The starting design is a 64-residue minibinder that lays two helices against a helical stretch of its target, a DUF3293 domain-containing protein from Gammaproteobacteria. All structures and effects on binding here are computed judgments of a modelled interface, not measurements.

Target: MAYSHDTDTPLAHAFAATIYRITMNPAVDLYVDHPGPATIIEWCRRVADVPGGWIITADNPGASAHSAIDNRSRGAALDAELASAGIPGLATRHIDPAGRWPDEYGQLIATGDTAFVQALAARFGQAAIVSVAPDQCRLVWLD

Starting design: SNAEEVKELAEIFLELFDLYERVHDRKEERRRRGRDSDAFDRVLLRILELMMEIIAEIIRALQQ

Computed backbone of the complex, before any changes:
Amino acid sequence: MAYSHDTDTPLAHAFAATIYRITMNPAVDLYVDHPGPATIIEWCRRVADVPGGWIITADNPGASAHSAIDNRSRGAALDAELASAGIPGLATRHIDPAGRWPDEYGQLIATGDTAFVQALAARFGQAAIVSVAPDQCRLVWLD
Amino acid sequence: SNAEEVKELAEIFLELFDLYERVHDRKEERRRRGRDSDAFDRVLLRILELMMEIIAEIIRALQQ
């Protein structure tokens, strides 16, 4: 379900609490409203010559629970779109520290094409994505 | 019902089969132009693994 841009909604609080664990060695955790981790920013510069990136998922469109098979199938479709566009990515695990929601999975991607990323996330029914930048990672609402 | 579950799983399977074909075609187009990447192979493997899991779930749903 699409939400307003009010910062005090339950959905906004859930996103703000989420741990975004990026598959690197060692793994790197990222948080909304915190600076983008240096290793992630350096990776984006190295692989795509961009100053930052995005976290995007295909899981649970409309913030509504879906089966694991459906989510993994949606994730494969997202990965296919990214491969076709030549956009490099690292797998991510999105963890609710309260334990009230199962993990979601997505990608940290390196691209400067903001319109492409926002349109892609909207096609997968996502209410928001995360922009990753050295100064701050920000929740970006798509409705 | 088991019949509805099998139908839903079969629909997802067919969607993945179509996706597999599209990714494979794109990989071949890129390969011919010297622009193939490991990303296509990873996606194709992911799709195949999912399709096999769905077959296993369908078999489980059909067993008494």

The binder's first helix sets I12, L16 and L19 against target I69, S73, A76 and A77, while its R26 and R30 reach target S84. The second helix runs back alongside, forming salt bridges to target D79 and R72. Each round makes swaps in the parent sequence, the best binder so far.

## Round 1

Binder V23 grazes target A80, while R46 contacts target G75 and A76 and pairs with D79. Do V23M and R46L affect binding?

They don't appear to in the prediction, so neither is kept. L46 retains only A76, and binder R30 loses its hydrogen bond to target S84. M23 settles against A80, which may offset those losses.

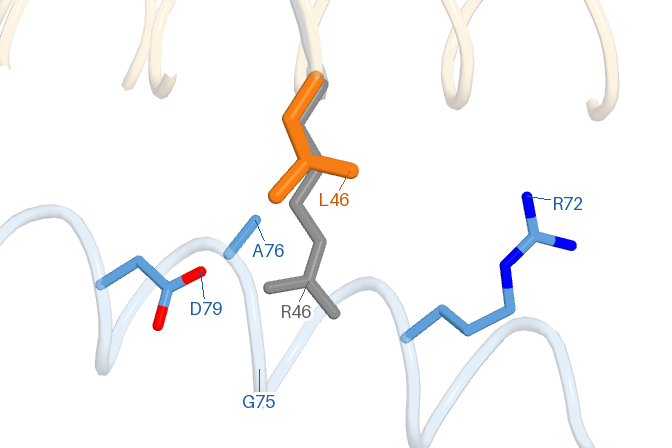
R46L beside target G75, A76 and D79, with the old side chain gray, the new one orange and target residues blue. Only one of the repeated predictions is pictured each time, with dashes for its possible hydrogen bonds; the text goes by what most predictions agree on, which may be fewer bonds.

## Round 2

Binder R30 hydrogen-bonds to the backbone of target S84, and V43 rests on target D79 and A80. Would R30K and V43I tighten or loosen the grip?

Neither, by the prediction, and the parent sequence stays. Both conservative swaps preserve their contacts, though binder R46 stops leaning on target G75.

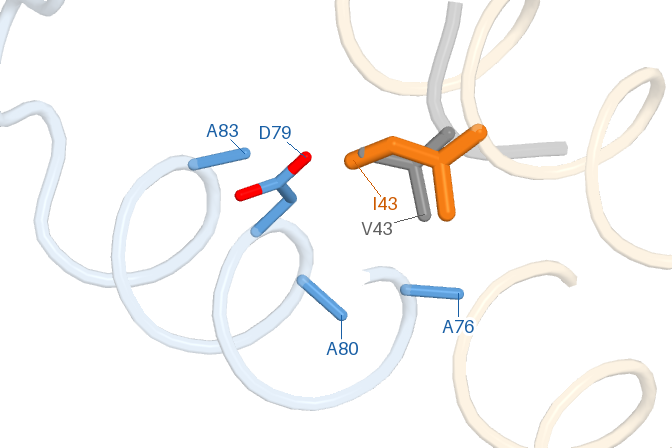
V43I beside target D79 and A80.

## Round 3

Binder V43 and R46 both meet target D79. Does binding go up, down or stay flat with V43Q and R46N?

Predicted binding goes far down. No reliable pose emerges, but trading a hydrophobic contact and a positive charge for neutral amides plausibly undermines the middle of the interface.

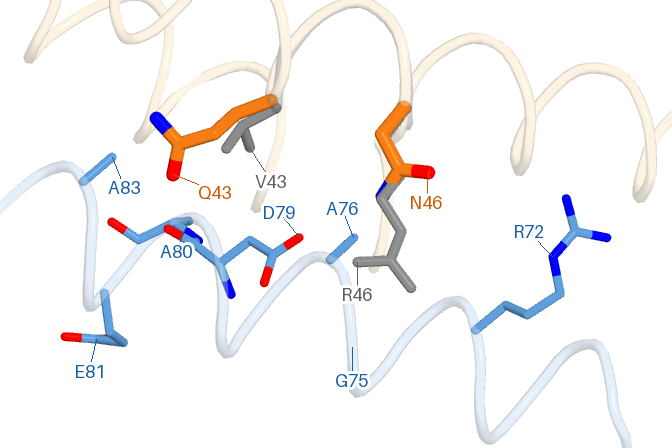
V43Q and R46N overlaid near target A76, D79 and A80.

## Round 4

Binder A39 touches target A83, and L50 lies against target R72. What do A39L and L50W do to affinity?

They greatly reduce predicted affinity. The binder cannot be placed with confidence; either larger side chain might crowd the target helix.

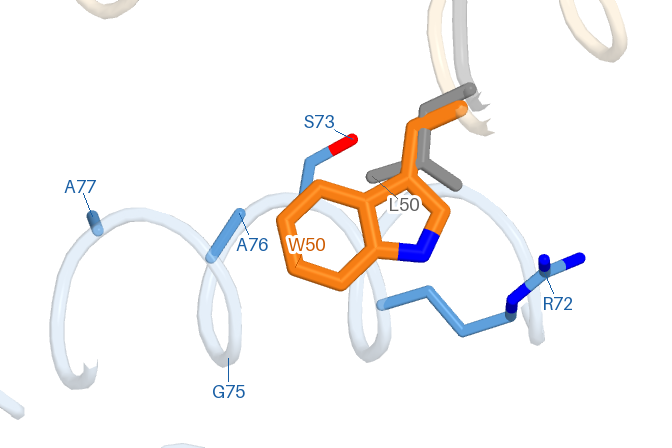
L50W overlaid near target R72, S73 and A76.

## Round 5

Binder A39, V43 and R46 line the target from A83 back to G75. Do A39F, V43I and R46N affect binding?

They seem to: modelled binding weakens sharply. F39 keeps A83, but I43 only skims the target, N46 has no lasting partner, and binder R30 loses its hydrogen bond. Since V43I is tolerated in round 2, the other swaps are likelier causes.

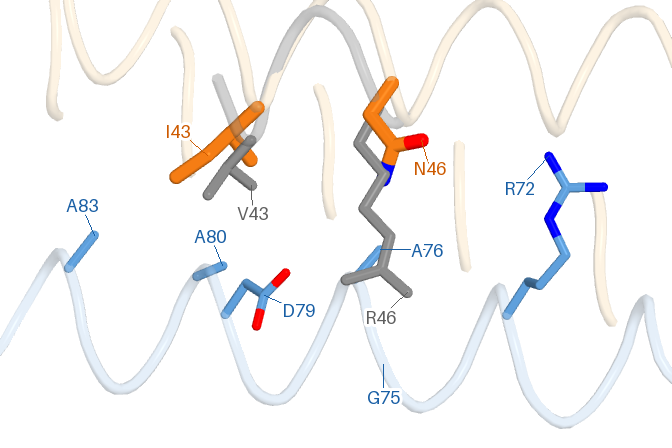
V43I and R46N beside target A76, D79 and A80.

## Round 6

Binder V43, R46 and L50 cover the target from A80 to R72. Would V43I, R46A and L50M tighten or loosen the grip?

They are predicted to loosen it greatly, leaving no dependable pose. Alanine cannot replace arginine's reach or its charge beside target D79, which may contribute.

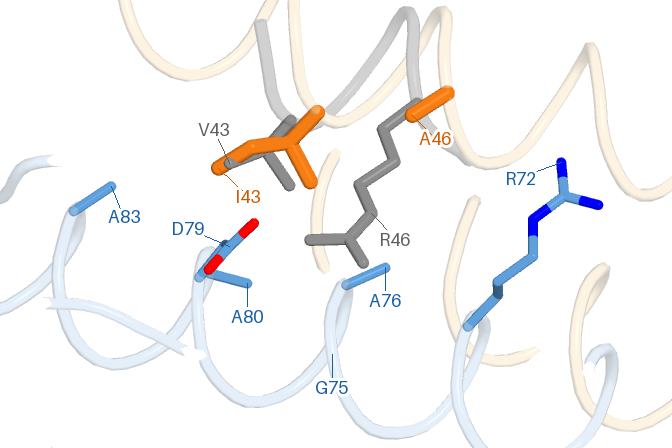
V43I and R46A beside target A76, D79 and A80.

## Round 7

Binder R26 leans on target S84, and E53 forms a salt bridge with target R72. Is binding up, down or flat with R26G and E53I?

Down, as computed. G26 loses contact and I53 hardly reaches R72, so both ends of the site probably suffer. Glycine may also destabilize the first helix.

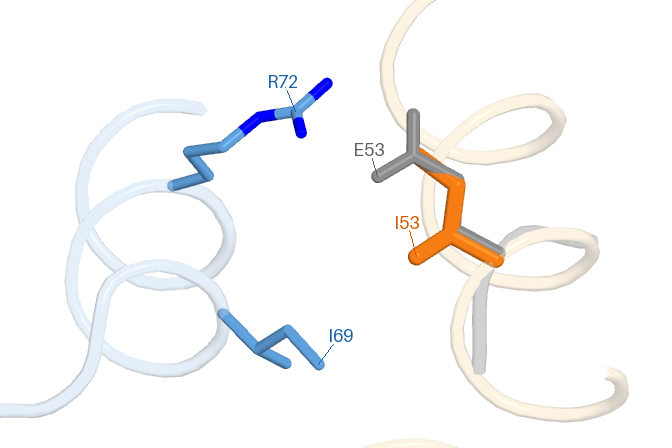
E53I beside target I69 and R72.

## Round 8

Binder F40 covers target A83 and S84, while I47 brushes target A76. What do F40D and I47R do to affinity?

Computed affinity drops steeply. With no trustworthy pose, one can only infer that charges fit poorly against this alanine-rich surface.

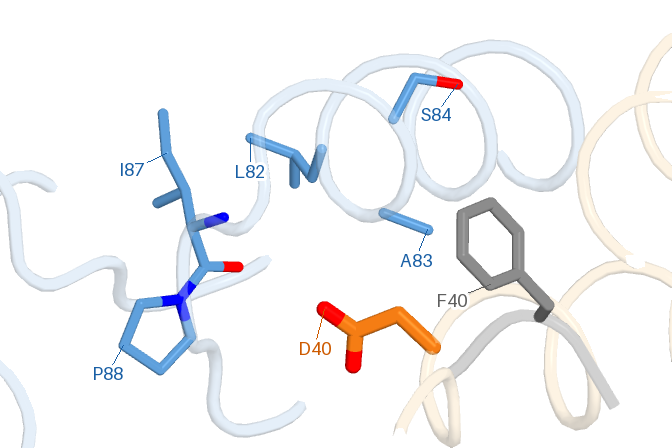
F40D overlaid near target A83 and S84.

## Round 9

Binder L19 sits on target A76 and A77, F40 on target A83 and S84, and E53 pairs with target R72. Do L19V, F40Y and E53D affect binding?

Apparently so: predicted binding is far weaker, and the placement is uncertain. Shortening two side chains and adding a hydroxyl may spoil the fit despite the similar chemistry.

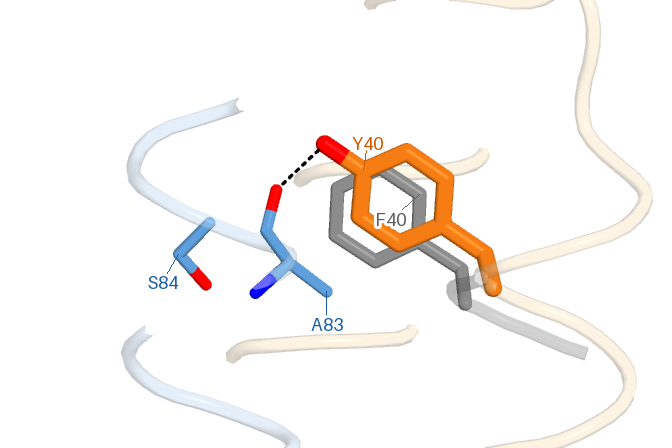
F40Y beside target A83 and S84.

## Round 10

Binder L50 contacts target R72, and E57 grazes target I69. Would L50K and E57M tighten or loosen the grip?

The modelled grip loosens considerably. The binder shifts, putting K50 against target F15 and leaving M57 without a steady partner. Repulsion between lysine and R72 could disfavor the original position.

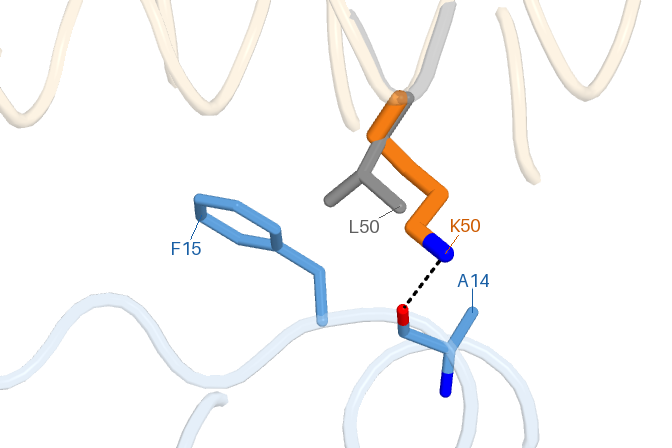
L50K near target A14 and F15, with the binders superimposed.

## Round 11

Binder R26 meets target S84, and I47 lightly touches target A76. Do R26Y and I47L send binding up, down or leave it flat?

Far down, in the prediction. No clear pose is available to explain why, though altered side-chain shape might disturb the packing.

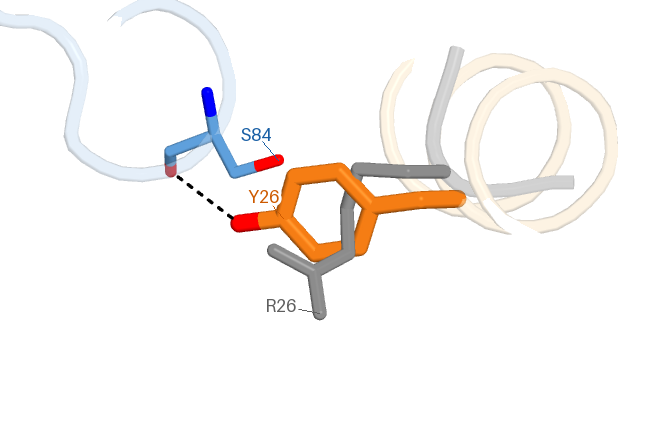
R26Y beside target S84.

## Round 12

Binder R46 engages target G75, A76 and D79, whereas M52 has no steady target contact. What do R46K and M52Q do to affinity?

They raise predicted affinity, and both enter the parent sequence. K46 keeps A76 and the D79 salt bridge but releases G75, Q52 stays off the target, and binder R26 eases away from target S84. Lysine may suit the space better, but the contacts do not establish which swap helps.

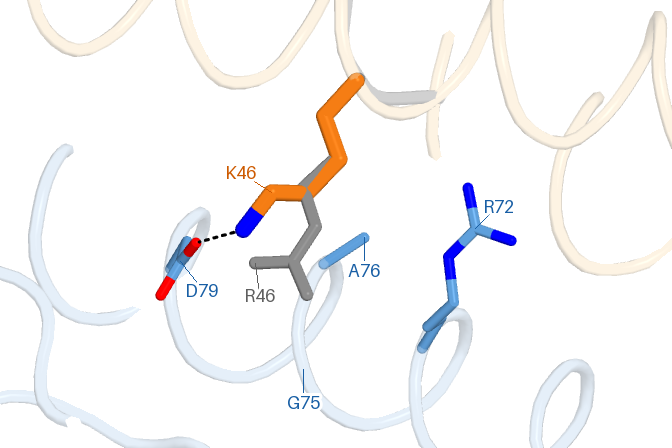
R46K beside target G75, A76 and D79.

## Round 13

Binder K46 now meets target A76 and D79, while D41 has no regular target partner. Do D41E and K46N affect binding?

They seem to: predicted binding weakens. Neither new residue holds the target, and binder A39 leaves target A83. Binder L9 and R26 gain contacts with target I69 and S84, respectively, but these probably cannot repay the loss of lysine's packing and salt bridge.

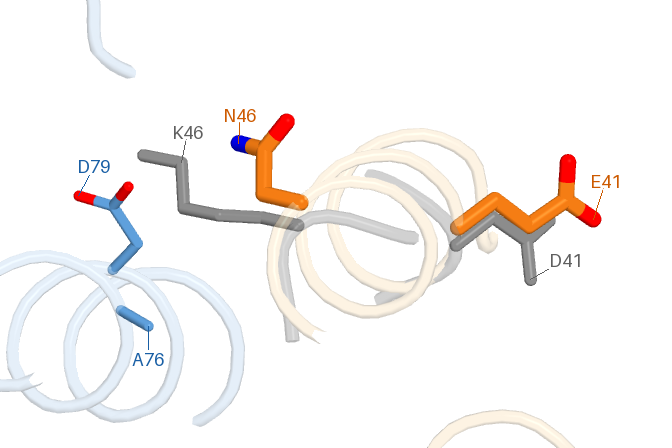
K46N and D41E, with target A76 and D79.

## Round 14

Binder V43 rests on target D79 and A80, and E53 pairs with target R72. Would V43A and E53D tighten or loosen the grip?

They are expected to loosen it a great deal. D53 keeps the salt bridge and binder L50 gains target S73, but A43 reaches only D79. Uncovering A80 is a plausible cost, although the shorter acid may also matter.

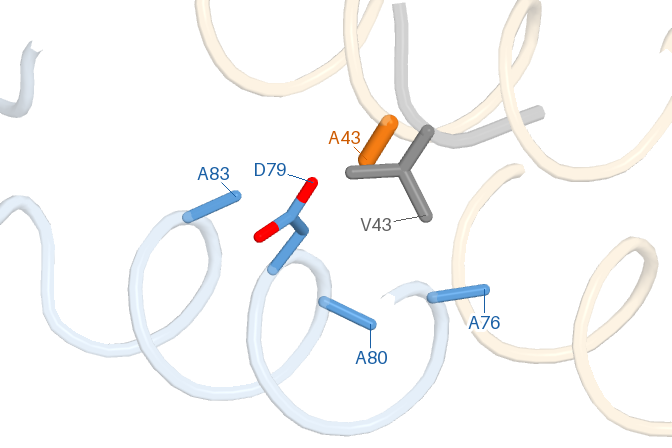
V43A beside target D79 and A80.

## Round 15

Binder L19 covers target A76 and A77, V23 skims target A80, and E53 pairs with target R72. Is binding up, down or flat with L19I, V23E and E53K?

Sharply down, by the computation, with no settled pose. An acid facing alanine and a lysine facing arginine could both be unfavorable.

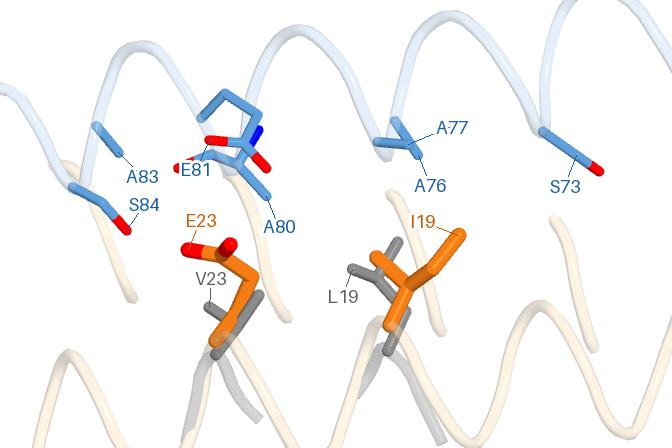
L19I and V23E overlaid near target A76, A77 and A80.

## Round 16

Binder L19 and V43 flank the target between A76 and A80, while A3 lies off the interface. What do A3E, L19R and V43R do to affinity?

They cut predicted affinity severely. The binder relocates, both arginines pairing with target D143 while E3 stays unengaged. The original patch probably cannot accommodate two long, charged side chains here.

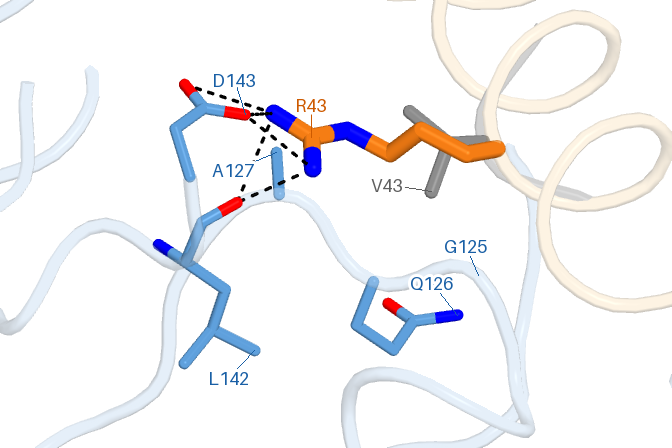
V43R near target G125, A127, L142 and D143, with the binders superimposed.

## Round 17

Binder K46 touches target A76 and pairs with D79, while E57 brushes target I69. Do K46M and E57D affect binding?

It appears so: computed binding is much weaker. M46 touches both partners without a salt bridge, D57 still brushes I69, and binder A39 loses target A83. The missing charge may matter, though round 1 tolerates leucine here alongside V23M.

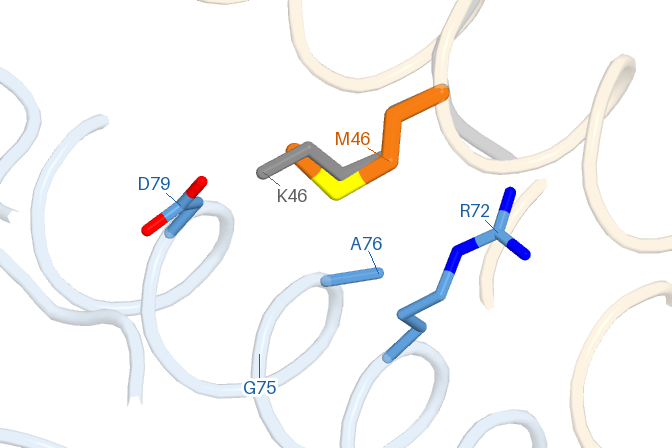
K46M beside target A76 and D79.

## Round 18

Binder I12 contacts target I69, I47 grazes target A76, and E53 pairs with target R72. Would I12L, I47Y and E53R tighten or loosen the grip?

The predicted grip is far looser. In a different pose, L12 meets target L11 and F15, Y47 meets target F15 and A17, and R53 has no steady partner. Tyrosine's bulk or repulsion from R72 may displace the binder.

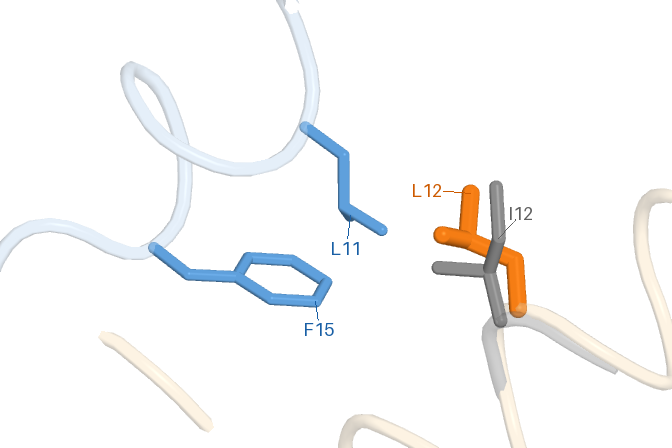
I12L near target L11 and F15, with the binders superimposed.

## Round 19

Binder R26 now only skims target S84, L50 lies on target R72, and Q63 is off the interface. Is binding up, down or flat with R26E, L50V and Q63R?

Up, in the prediction, and all three swaps are kept. E26 nestles against S84 and hydrogen-bonds to it, V50 retains R72, and R63 stays clear. Binder E57 also closes onto target I69. Better contact at both ends may explain the gain, though no swap is tested alone.

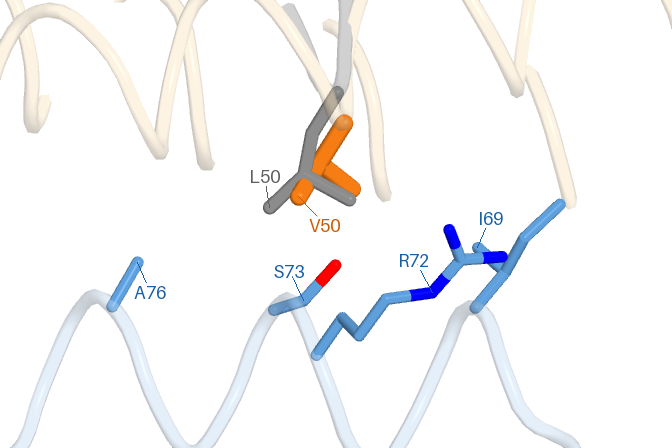
L50V beside target I69, R72 and S73.

## What the target favors

The best design comes from round 19 and carries R26E, R46K, L50V, M52Q and Q63R. Its interface is confidently modelled, and its predicted binding is far better than the starting design's.

Final design: SNAEEVKELAEIFLELFDLYERVHDEKEERRRRGRDSDAFDRVLLKILEVMQEIIAEIIRALRQ

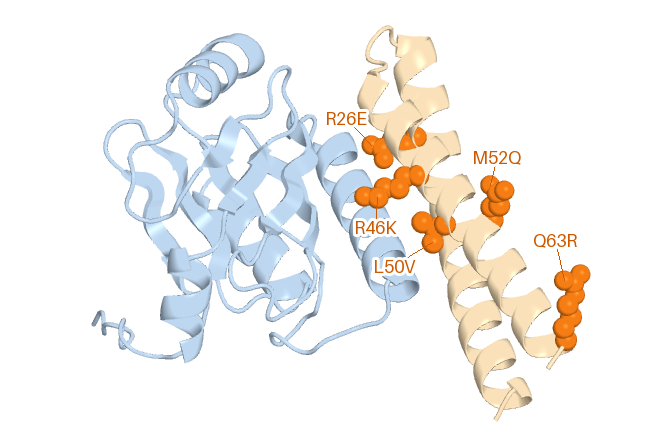
The final complex, with the target pale blue, the binder pale orange and side chains changed from the start as orange spheres.

The predictions favor a hydrophobic binder face along the target helix: I12 and I54 on target I69, L16 on S73, L19 on A76 and A77, and small A39 with aromatic F40 around A83. Valine or isoleucine suits binder position 43, over target D79 and A80, and valine or leucine suits position 50, against target R72.

Around that face, they favor lysine at binder position 46 for target D79, and glutamate at 26 with arginine or lysine at 30 to hydrogen-bond with target S84. Binder E53 is worth keeping, since every combination replacing it fares worse, although it finally joins E57 against target I69 rather than bridging to R72.

The predictions discourage charges at binder positions 19, 23, 40, 43, 47 and 50, extra bulk at 39, 47 and 50, asparagine or alanine at 46, and a positive charge at 53. These warnings all come from combined swaps, so the blame on any one residue is tentative.